Tuning a minibinder against a NUDIX domain protein

The starting design is a helical minibinder with an acidic head and an arginine-rich tail. The prediction finds no reliable way to seat it on its target, a NUDIX domain-containing protein.

Target: MPQRSAGILLYRRSGSTVEVLLVHPGGPFWAKKDDGAWSIPKGTYKADEDPLAAAKREFTEETGADLATVMKGAPMVLGSFRQSPAKIVDVWAVEGAFDPAALTSNTFTMQWPPRSGRTIEAPEVDRAQWFTPEQAARKILKGQRPVVEALLRLLC

Starting binder: DDDDDDDDDDYDQMMSLVAEIDEEFEQVEQSPSGGESRREDMKRLAKIARLLEKLAQLFMESDLSRSQRQQVLMLMLFFTEDYQRILRRRRRQ

Predicted structure:
């Protein structure tokens, strides 16, 4: 059965253009990866959890910001997107503002180097950035490209 | 008492596979185009596929924490997309 996740596509208007907020995963395996490595803020949720509530919770865990304080309007359903045979992501579009320099993220521990016995602490998200749709198409995980495309159709 | 600590050995084994896969991808991406290099690249792609299958098997058999599971799954998705991109590029050549 596919794993269910929920996520937020935060967007803003910049003059006559639109930008979307993406996040980059932390840790040493992701440090050298850029194109195709970025994602919307998202995470898995329990079967009894409301998907929008989960999306808001994961946004805070990954960015440090309460969505209610950064949004400029109500979340709009963007859809359900199959990221892989094993994973579906329910996505809401939210207009709002966020300063990437204010990013704070939950951390996790891992052994590094592999099998060394040494442990490091790494952030789940190490960067956030606003991208134009063209930039986002290059940066975002390929399975999430339809999310950006859906936003453009919604706003057109 | 810490069941999550016992699962860290499985996670560490998976991260070792991830490192090996990552190194193999780096070699393919740095490979010059042409003849013998192309055959060598196809051998590396076959190794990557085998390593990804092993990683997927360990992932399905292991009891990982939520954070560990998300990390491994995201890496598997990234590697699978890269593998298919490179394979399609090779087929067009």
């Amino acid at each position: 059965m596919p794993q269910r996740s929920a996520g937020i596509l935060l967007y803003r208007r910049s003059g006559s253009t639109v930008e979307v907020l993406l996040v980059h995963p932390g840790g040493p395996f992701w440090a050298k990866k850029d194109d195709g490595a970025w994602s919307i803020p998202k995470g898995t949720y329990k079967a009894d959890e409301d998907p929008l509530a989960a999306a808001k919770r994961e946004f805070t865990e990954e960015t440090g910001a309460d969505l209610a304080t950064v949004m400029k309007g109500a979340p709009m359903v963007l859809g359900s997107f199959r990221q892989s045979p094993a994973k579906i992501v329910d996505v809401w579009a939210v207009e709002g503002a966020f300063d990437p320099a204010a990013l704070t993220s939950n951390t996790f521990t891992m052994q590094w180097p592999p099998r060394s016995g040494r442990t490091i602490e790494a952030p789940e998200v190490d960067r956030a950035q606003w991208f134009t749709p063209e930039q986002a198409a290059r940066k975002i995980l390929k399975g999430q490209r339809p999310v950006v495309e859906a936003l453009l159709r919604l706003l057109c | 008492d810490d069941d999550d600590d016992d699962d860290d050995d499985d996670y560490d084994q998976m991260m070792s596979l991830v490192a090996e896969i990552d190194e193999e991808f780096e070699q393919v991406e740095q490979s010059p185009s042409g003849g013998e290099s192309r055959r060598e690249d196809m051998k590396r792609l076959a190794k990557i596929a085998r390593l990804l299958e092993k990683l997927a098997q360990l992932f399905m058999e292991s009891d990982l924490s939520r954070s560990q599971r998300q990390q491994v799954l995201m890496l598997m998705l990234f590697f699978t997309e890269d593998y298919q991109r490179i394979l399609r590029r090779r087929r067009r050549q």

All structures and binding effects here are calculated, with nothing measured. Each round applies one or more swaps to the best design so far and is judged against it.

What happens with L73Q, which makes a greasy side chain on the binder's third helix polar? The leucine has no known partner. Computed binding goes down, and the pose remains too uncertain to say why.

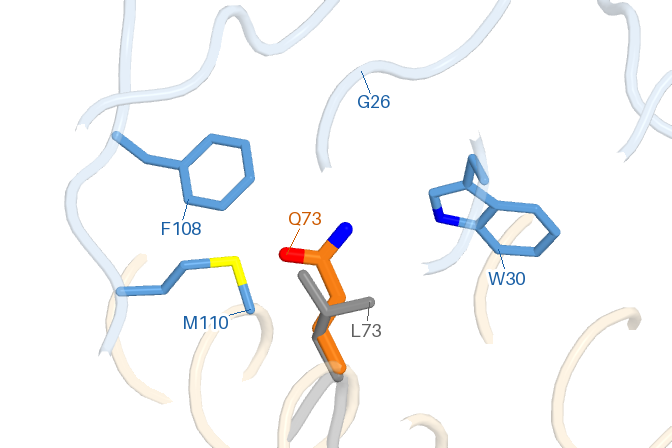
L73Q near target G26, W30, F108 and M110, with the old binder laid onto the new pose, the old side chain gray, the new one orange and target residues blue. Each close-up shows one of several predicted models, with close polar atoms joined by dashes; the text goes by what most predictions agree on, which may be fewer bonds.

How does M74H fare, putting a polar ring in place of the equally unplaced methionine next door? It comes out behind in the prediction, still with no dependable pose.

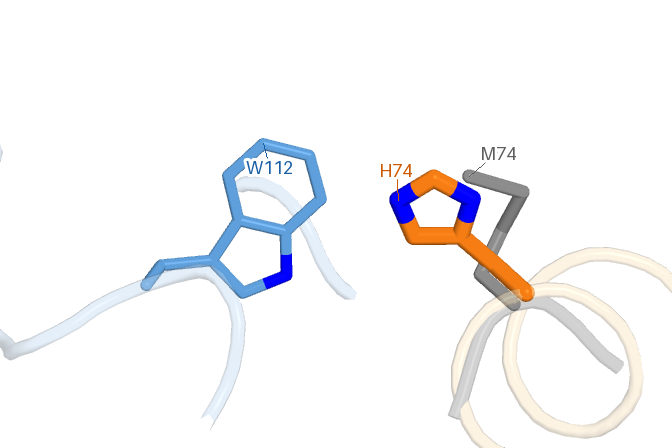
M74H near target W112, with the old binder laid onto the new pose.

What about M15F/F79L, adding an aromatic ring to the first helix and removing one from the third? Neither old residue has established contacts. Predicted affinity is lower, and the two effects cannot be separated.

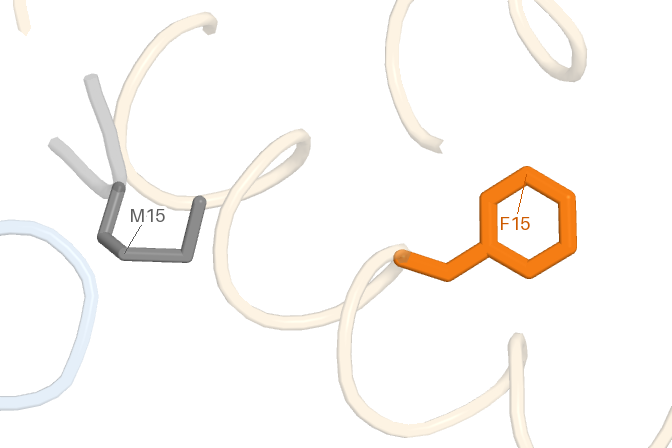
M15F with the old binder laid onto the new pose and no target residue close enough to draw.

What does E81I do, trading a third-helix acid with no assigned partner for a branched hydrocarbon? Computed binding goes down, with no trustworthy contacts to explain it.

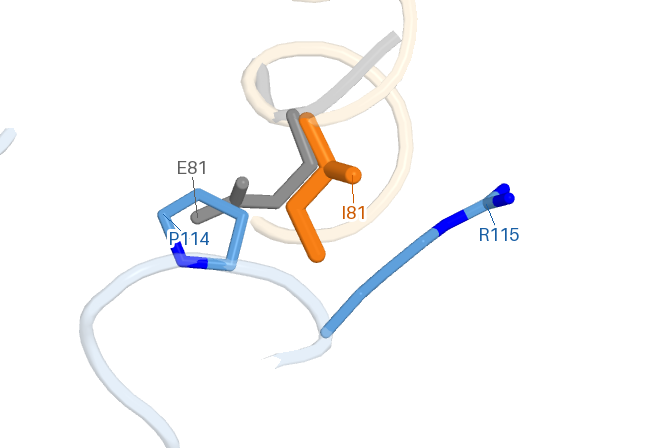
E81I near target P114 and R115, with the old binder laid onto the new pose.

How does the binder take S67N/L73Y, which enlarges two third-helix residues whose partners are unknown? The pair comes out behind in the prediction, and the pose stays unresolved.

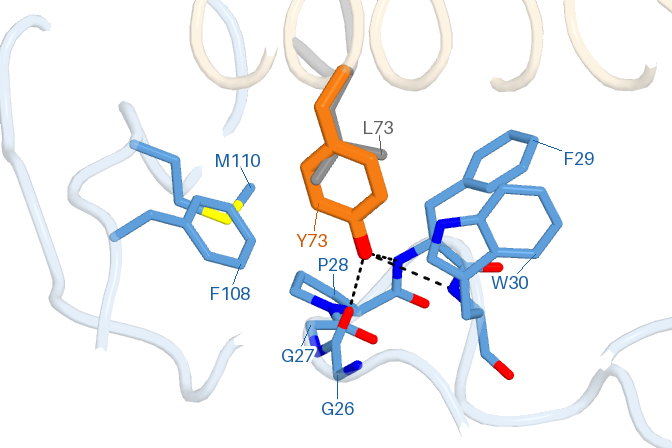
L73Y near target F29, W30, F108 and M110, with the old binder laid onto the new pose.

What follows from Q71K, a positive charge replacing an unplaced glutamine on that helix? Predicted affinity is lower and the placement still doubtful, so the starting design remains the best so far.

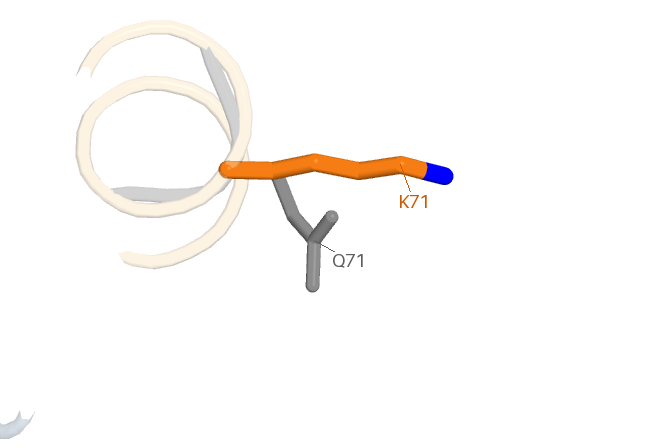
Q71K with the old binder laid onto the new pose and no target residue close enough to draw.

And Q84R, which puts a positive charge on another unplaced glutamine farther along? Computed binding goes up, and the swap is kept. The binder now has a credible pose, yet R84 makes no lasting contact with the target. Its effect may be indirect, perhaps through the helix or the binder's overall charge.

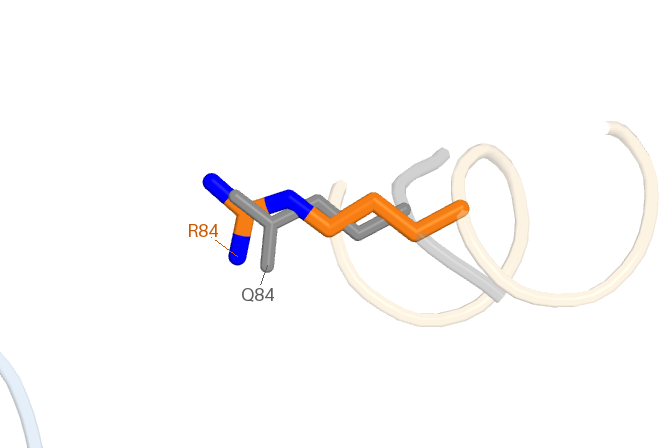
Q84R, with no target residue close enough to draw.

What comes of Y11F/V18A on the first helix? Y11 rests against the target's M110, and V18 against the target's F29. The pair comes out ahead in the prediction and is carried forward. Both new residues keep those partners. Binder D12 gives up a hydrogen bond to target Q111 to lie against target R115 and bond to its backbone, while binder Q71 gains a hydrogen bond to the backbone of target G26. The trimmed side chains may let the helices settle better, though neither swap can be credited alone.

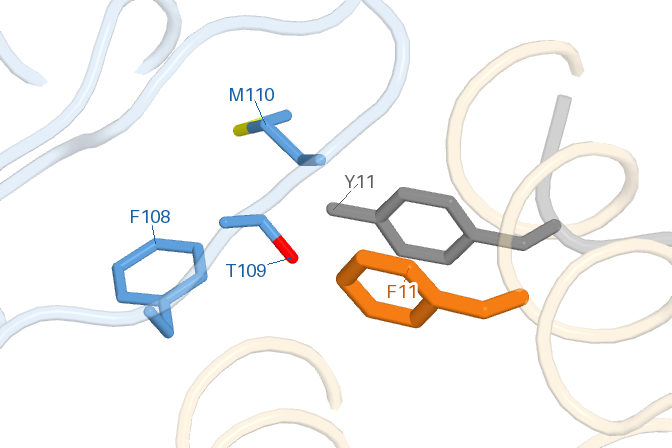
Y11F with target F108, T109 and M110.

What does shortening a third-helix side chain with Q70S do? The glutamine hydrogen-bonds to the target's E62 and the backbone of its K42. Predicted affinity is about the same, and Q70 stays. Serine holds no steady contact, and the shifts just seen at binder D12 and Q71 reverse. Apparently these bonds add little on balance, perhaps because water serves those groups nearly as well.

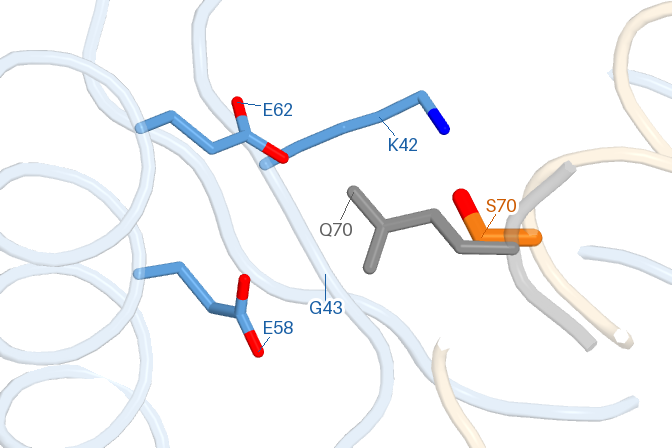
Q70S with target K42, G43, E58 and E62.

How about Q71S/F78W, shrinking one residue and enlarging another? Q71 hydrogen-bonds to the target's W30 and G26 backbone and leans on its F108, while F78 nestles among target W30, K33, G36 and A37. Computed binding drops sharply, and the pose becomes unreliable. Serine may be too short, tryptophan too bulky, or both.

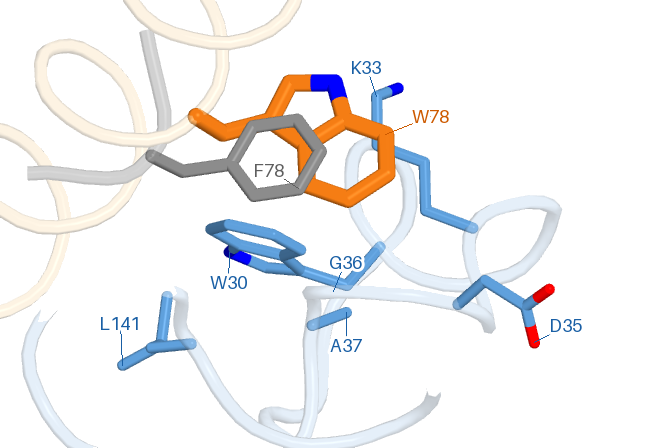
F78W with target W30, K33, D35, G36, A37 and L141.

What happens when D22K reverses a charge on the first helix? The aspartate forms a salt bridge with the target's K33. This variant comes out far behind in the prediction and has no clear pose. Lysine facing lysine probably turns attraction into repulsion.

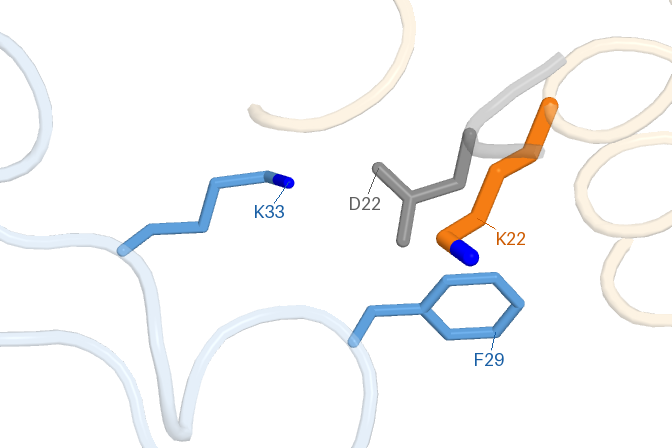
D22K with target F29 and K33.

What if S67G removes a side chain altogether? The serine sits against the target's F108 and hydrogen-bonds to its E124. Predicted affinity is higher, and the glycine is kept. It only grazes those residues, but binder F11 now reaches target F108, binder R66 lies against target E61, and binder D22 meets target F29 as binder A19 leaves it. Glycine usually destabilizes a helix, yet here the spare room may allow a closer fit.

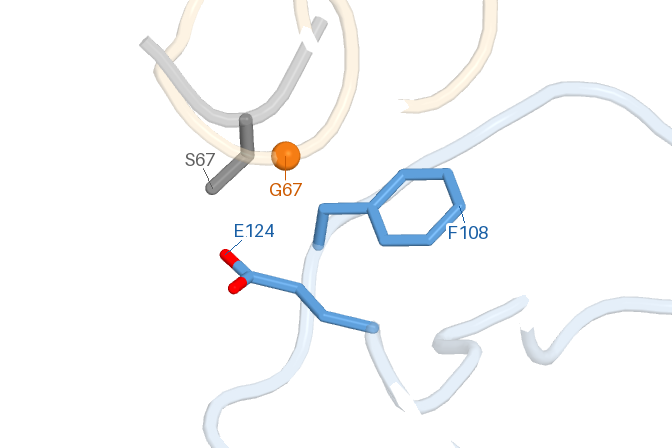
S67G with target F108 and E124.

How does D12L fare, with a nonpolar side chain of similar size? The aspartate lies against the target's Q111, P114 and R115 and hydrogen-bonds to the R115 backbone. Computed binding falls steeply, and the pose is no longer dependable. Leucine's side chain cannot hydrogen-bond or complement the arginine's charge, which likely explains the loss.

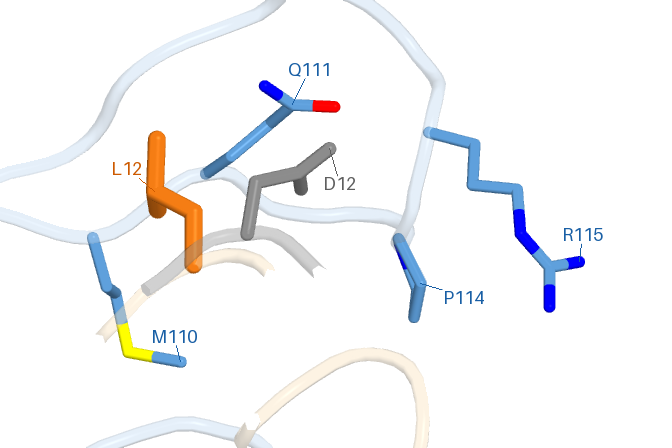
D12L with target M110, Q111, P114 and R115.

What does L73R do, now that the leucine is seen to brush the target's Q3, T44 and K87? Predicted affinity is essentially unchanged, and L73 stays. The arginine hydrogen-bonds to target Q3 but brings its charge near target K87, so the two effects may cancel.

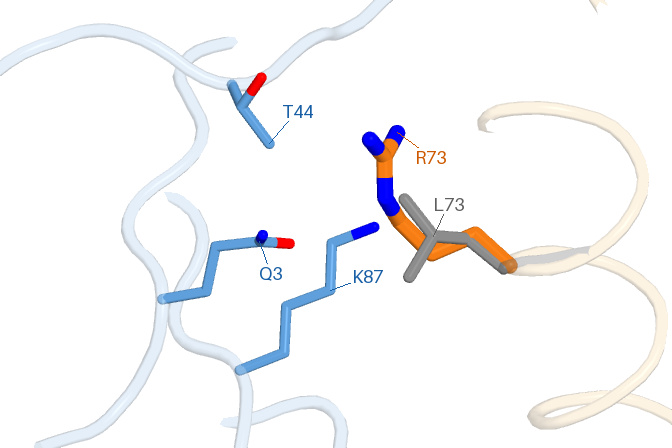
L73R with target Q3, T44 and K87.

What about M15Q/L75F, one swap on each contacting helix? M15 presses against the target's F29 and M110, and L75 against its F29 and W30. Predicted affinity is much lower, with no convincing pose. Glutamine may be too polar for this greasy patch, or phenylalanine may crowd it; the pairing leaves that open.

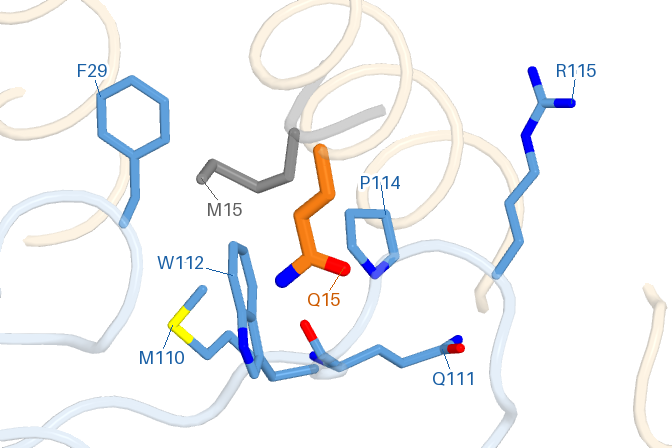
M15Q near target F29, M110 and R115, with the variant laid onto the earlier design's pose.

How does L77D turn out, placing an acid on the third helix? The leucine rests on the target's Q83 and L141. The swap comes out ahead in the prediction and is adopted. Aspartate stays against target L141 while adding a hydrogen bond to target Q83 and a salt bridge with target K87. Binder M74 also reaches target A37, and binder F78 reaches target L141. The acid seems to satisfy polar neighbors that leucine could not.

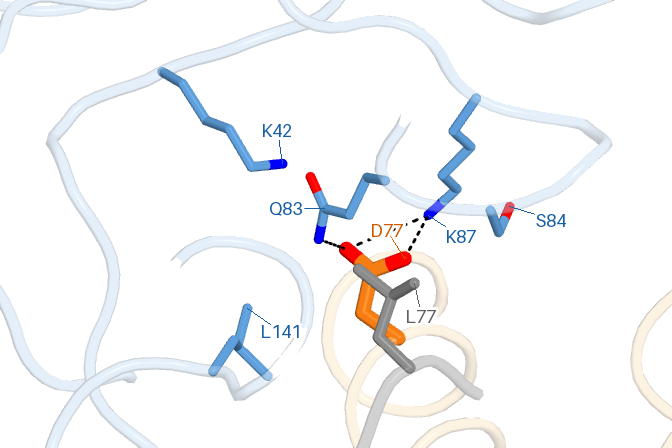
L77D with target K42, Q83, S84, K87 and L141.

What changes when S16A removes a hydroxyl from the first helix? The serine lies against the target's R115. Computed binding holds about level, so S16 remains. Alanine only skims target P114 and R115, suggesting that the serine's contact matters little.

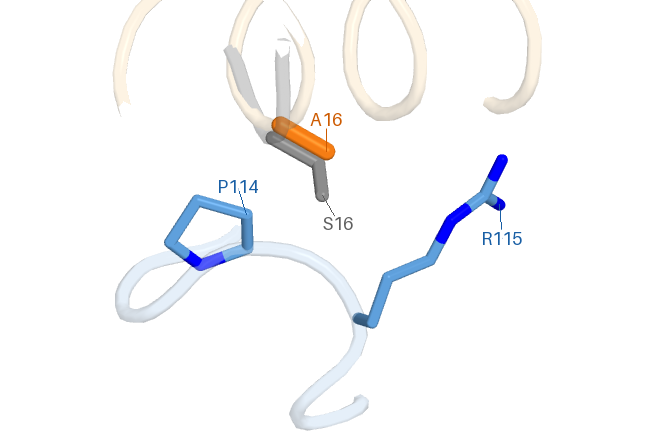
S16A with target P114 and R115.

And R66N, which substitutes a short, neutral side chain on the third helix? The arginine forms salt bridges with the target's E58, E61 and E124, despite sitting near its positive R57. Computed binding goes down, and R66 stays. Asparagine merely grazes target T44, and a hydrogen bond from the backbone of binder G67 to target E124 is lost too. This acidic cluster appears to need both reach and positive charge.

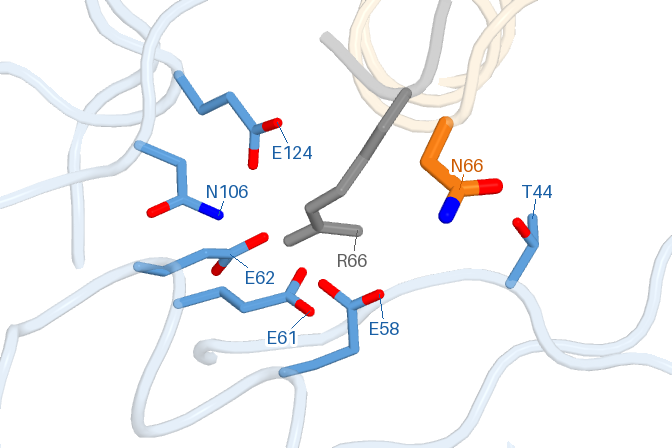
R66N with target T44, E58, E61, E62, N106 and E124.

The best design overall carries Y11F/V18A/S67G/L77D/Q84R. It comes out far ahead of the start in the prediction, and its modelled interface is well defined.

Final binder: DDDDDDDDDDFDQMMSLAAEIDEEFEQVEQSPSGGESRREDMKRLAKIARLLEKLAQLFMESDLSRGQRQQVLMLMDFFTEDYRRILRRRRRQ

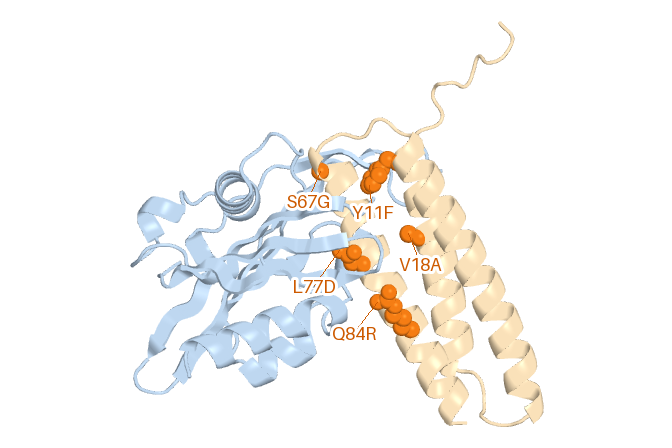
The whole final complex, with the target pale blue, the binder pale orange and side chains that differ from the start as orange spheres.

The predictions favor a nonpolar core contributed by the binder's first and third helices. Binder F11, M15, M74, L75, F78 and F79 cover the target's F29, W30, F108, M110 and L141, with binder Q71 supplying hydrogen bonds among them. Paired swaps that disturb M15 and L75, or Q71 and F78, carry a large predicted cost, though individual contributions remain unresolved.

Around that core, the predictions favor matched charges: acids at binder positions 12, 22 and 77 facing target R115, K33 and K87, and arginine at binder position 66 facing the target's glutamates. They also prefer glycine to serine at binder position 67, and arginine at 84 for reasons the contacts do not reveal. Binder positions 16, 70 and 73 tolerate S16A, Q70S and L73R without a predicted gain. The changes to avoid are a greasy residue at binder position 12, a positive one at 22 and a short, neutral one at 66.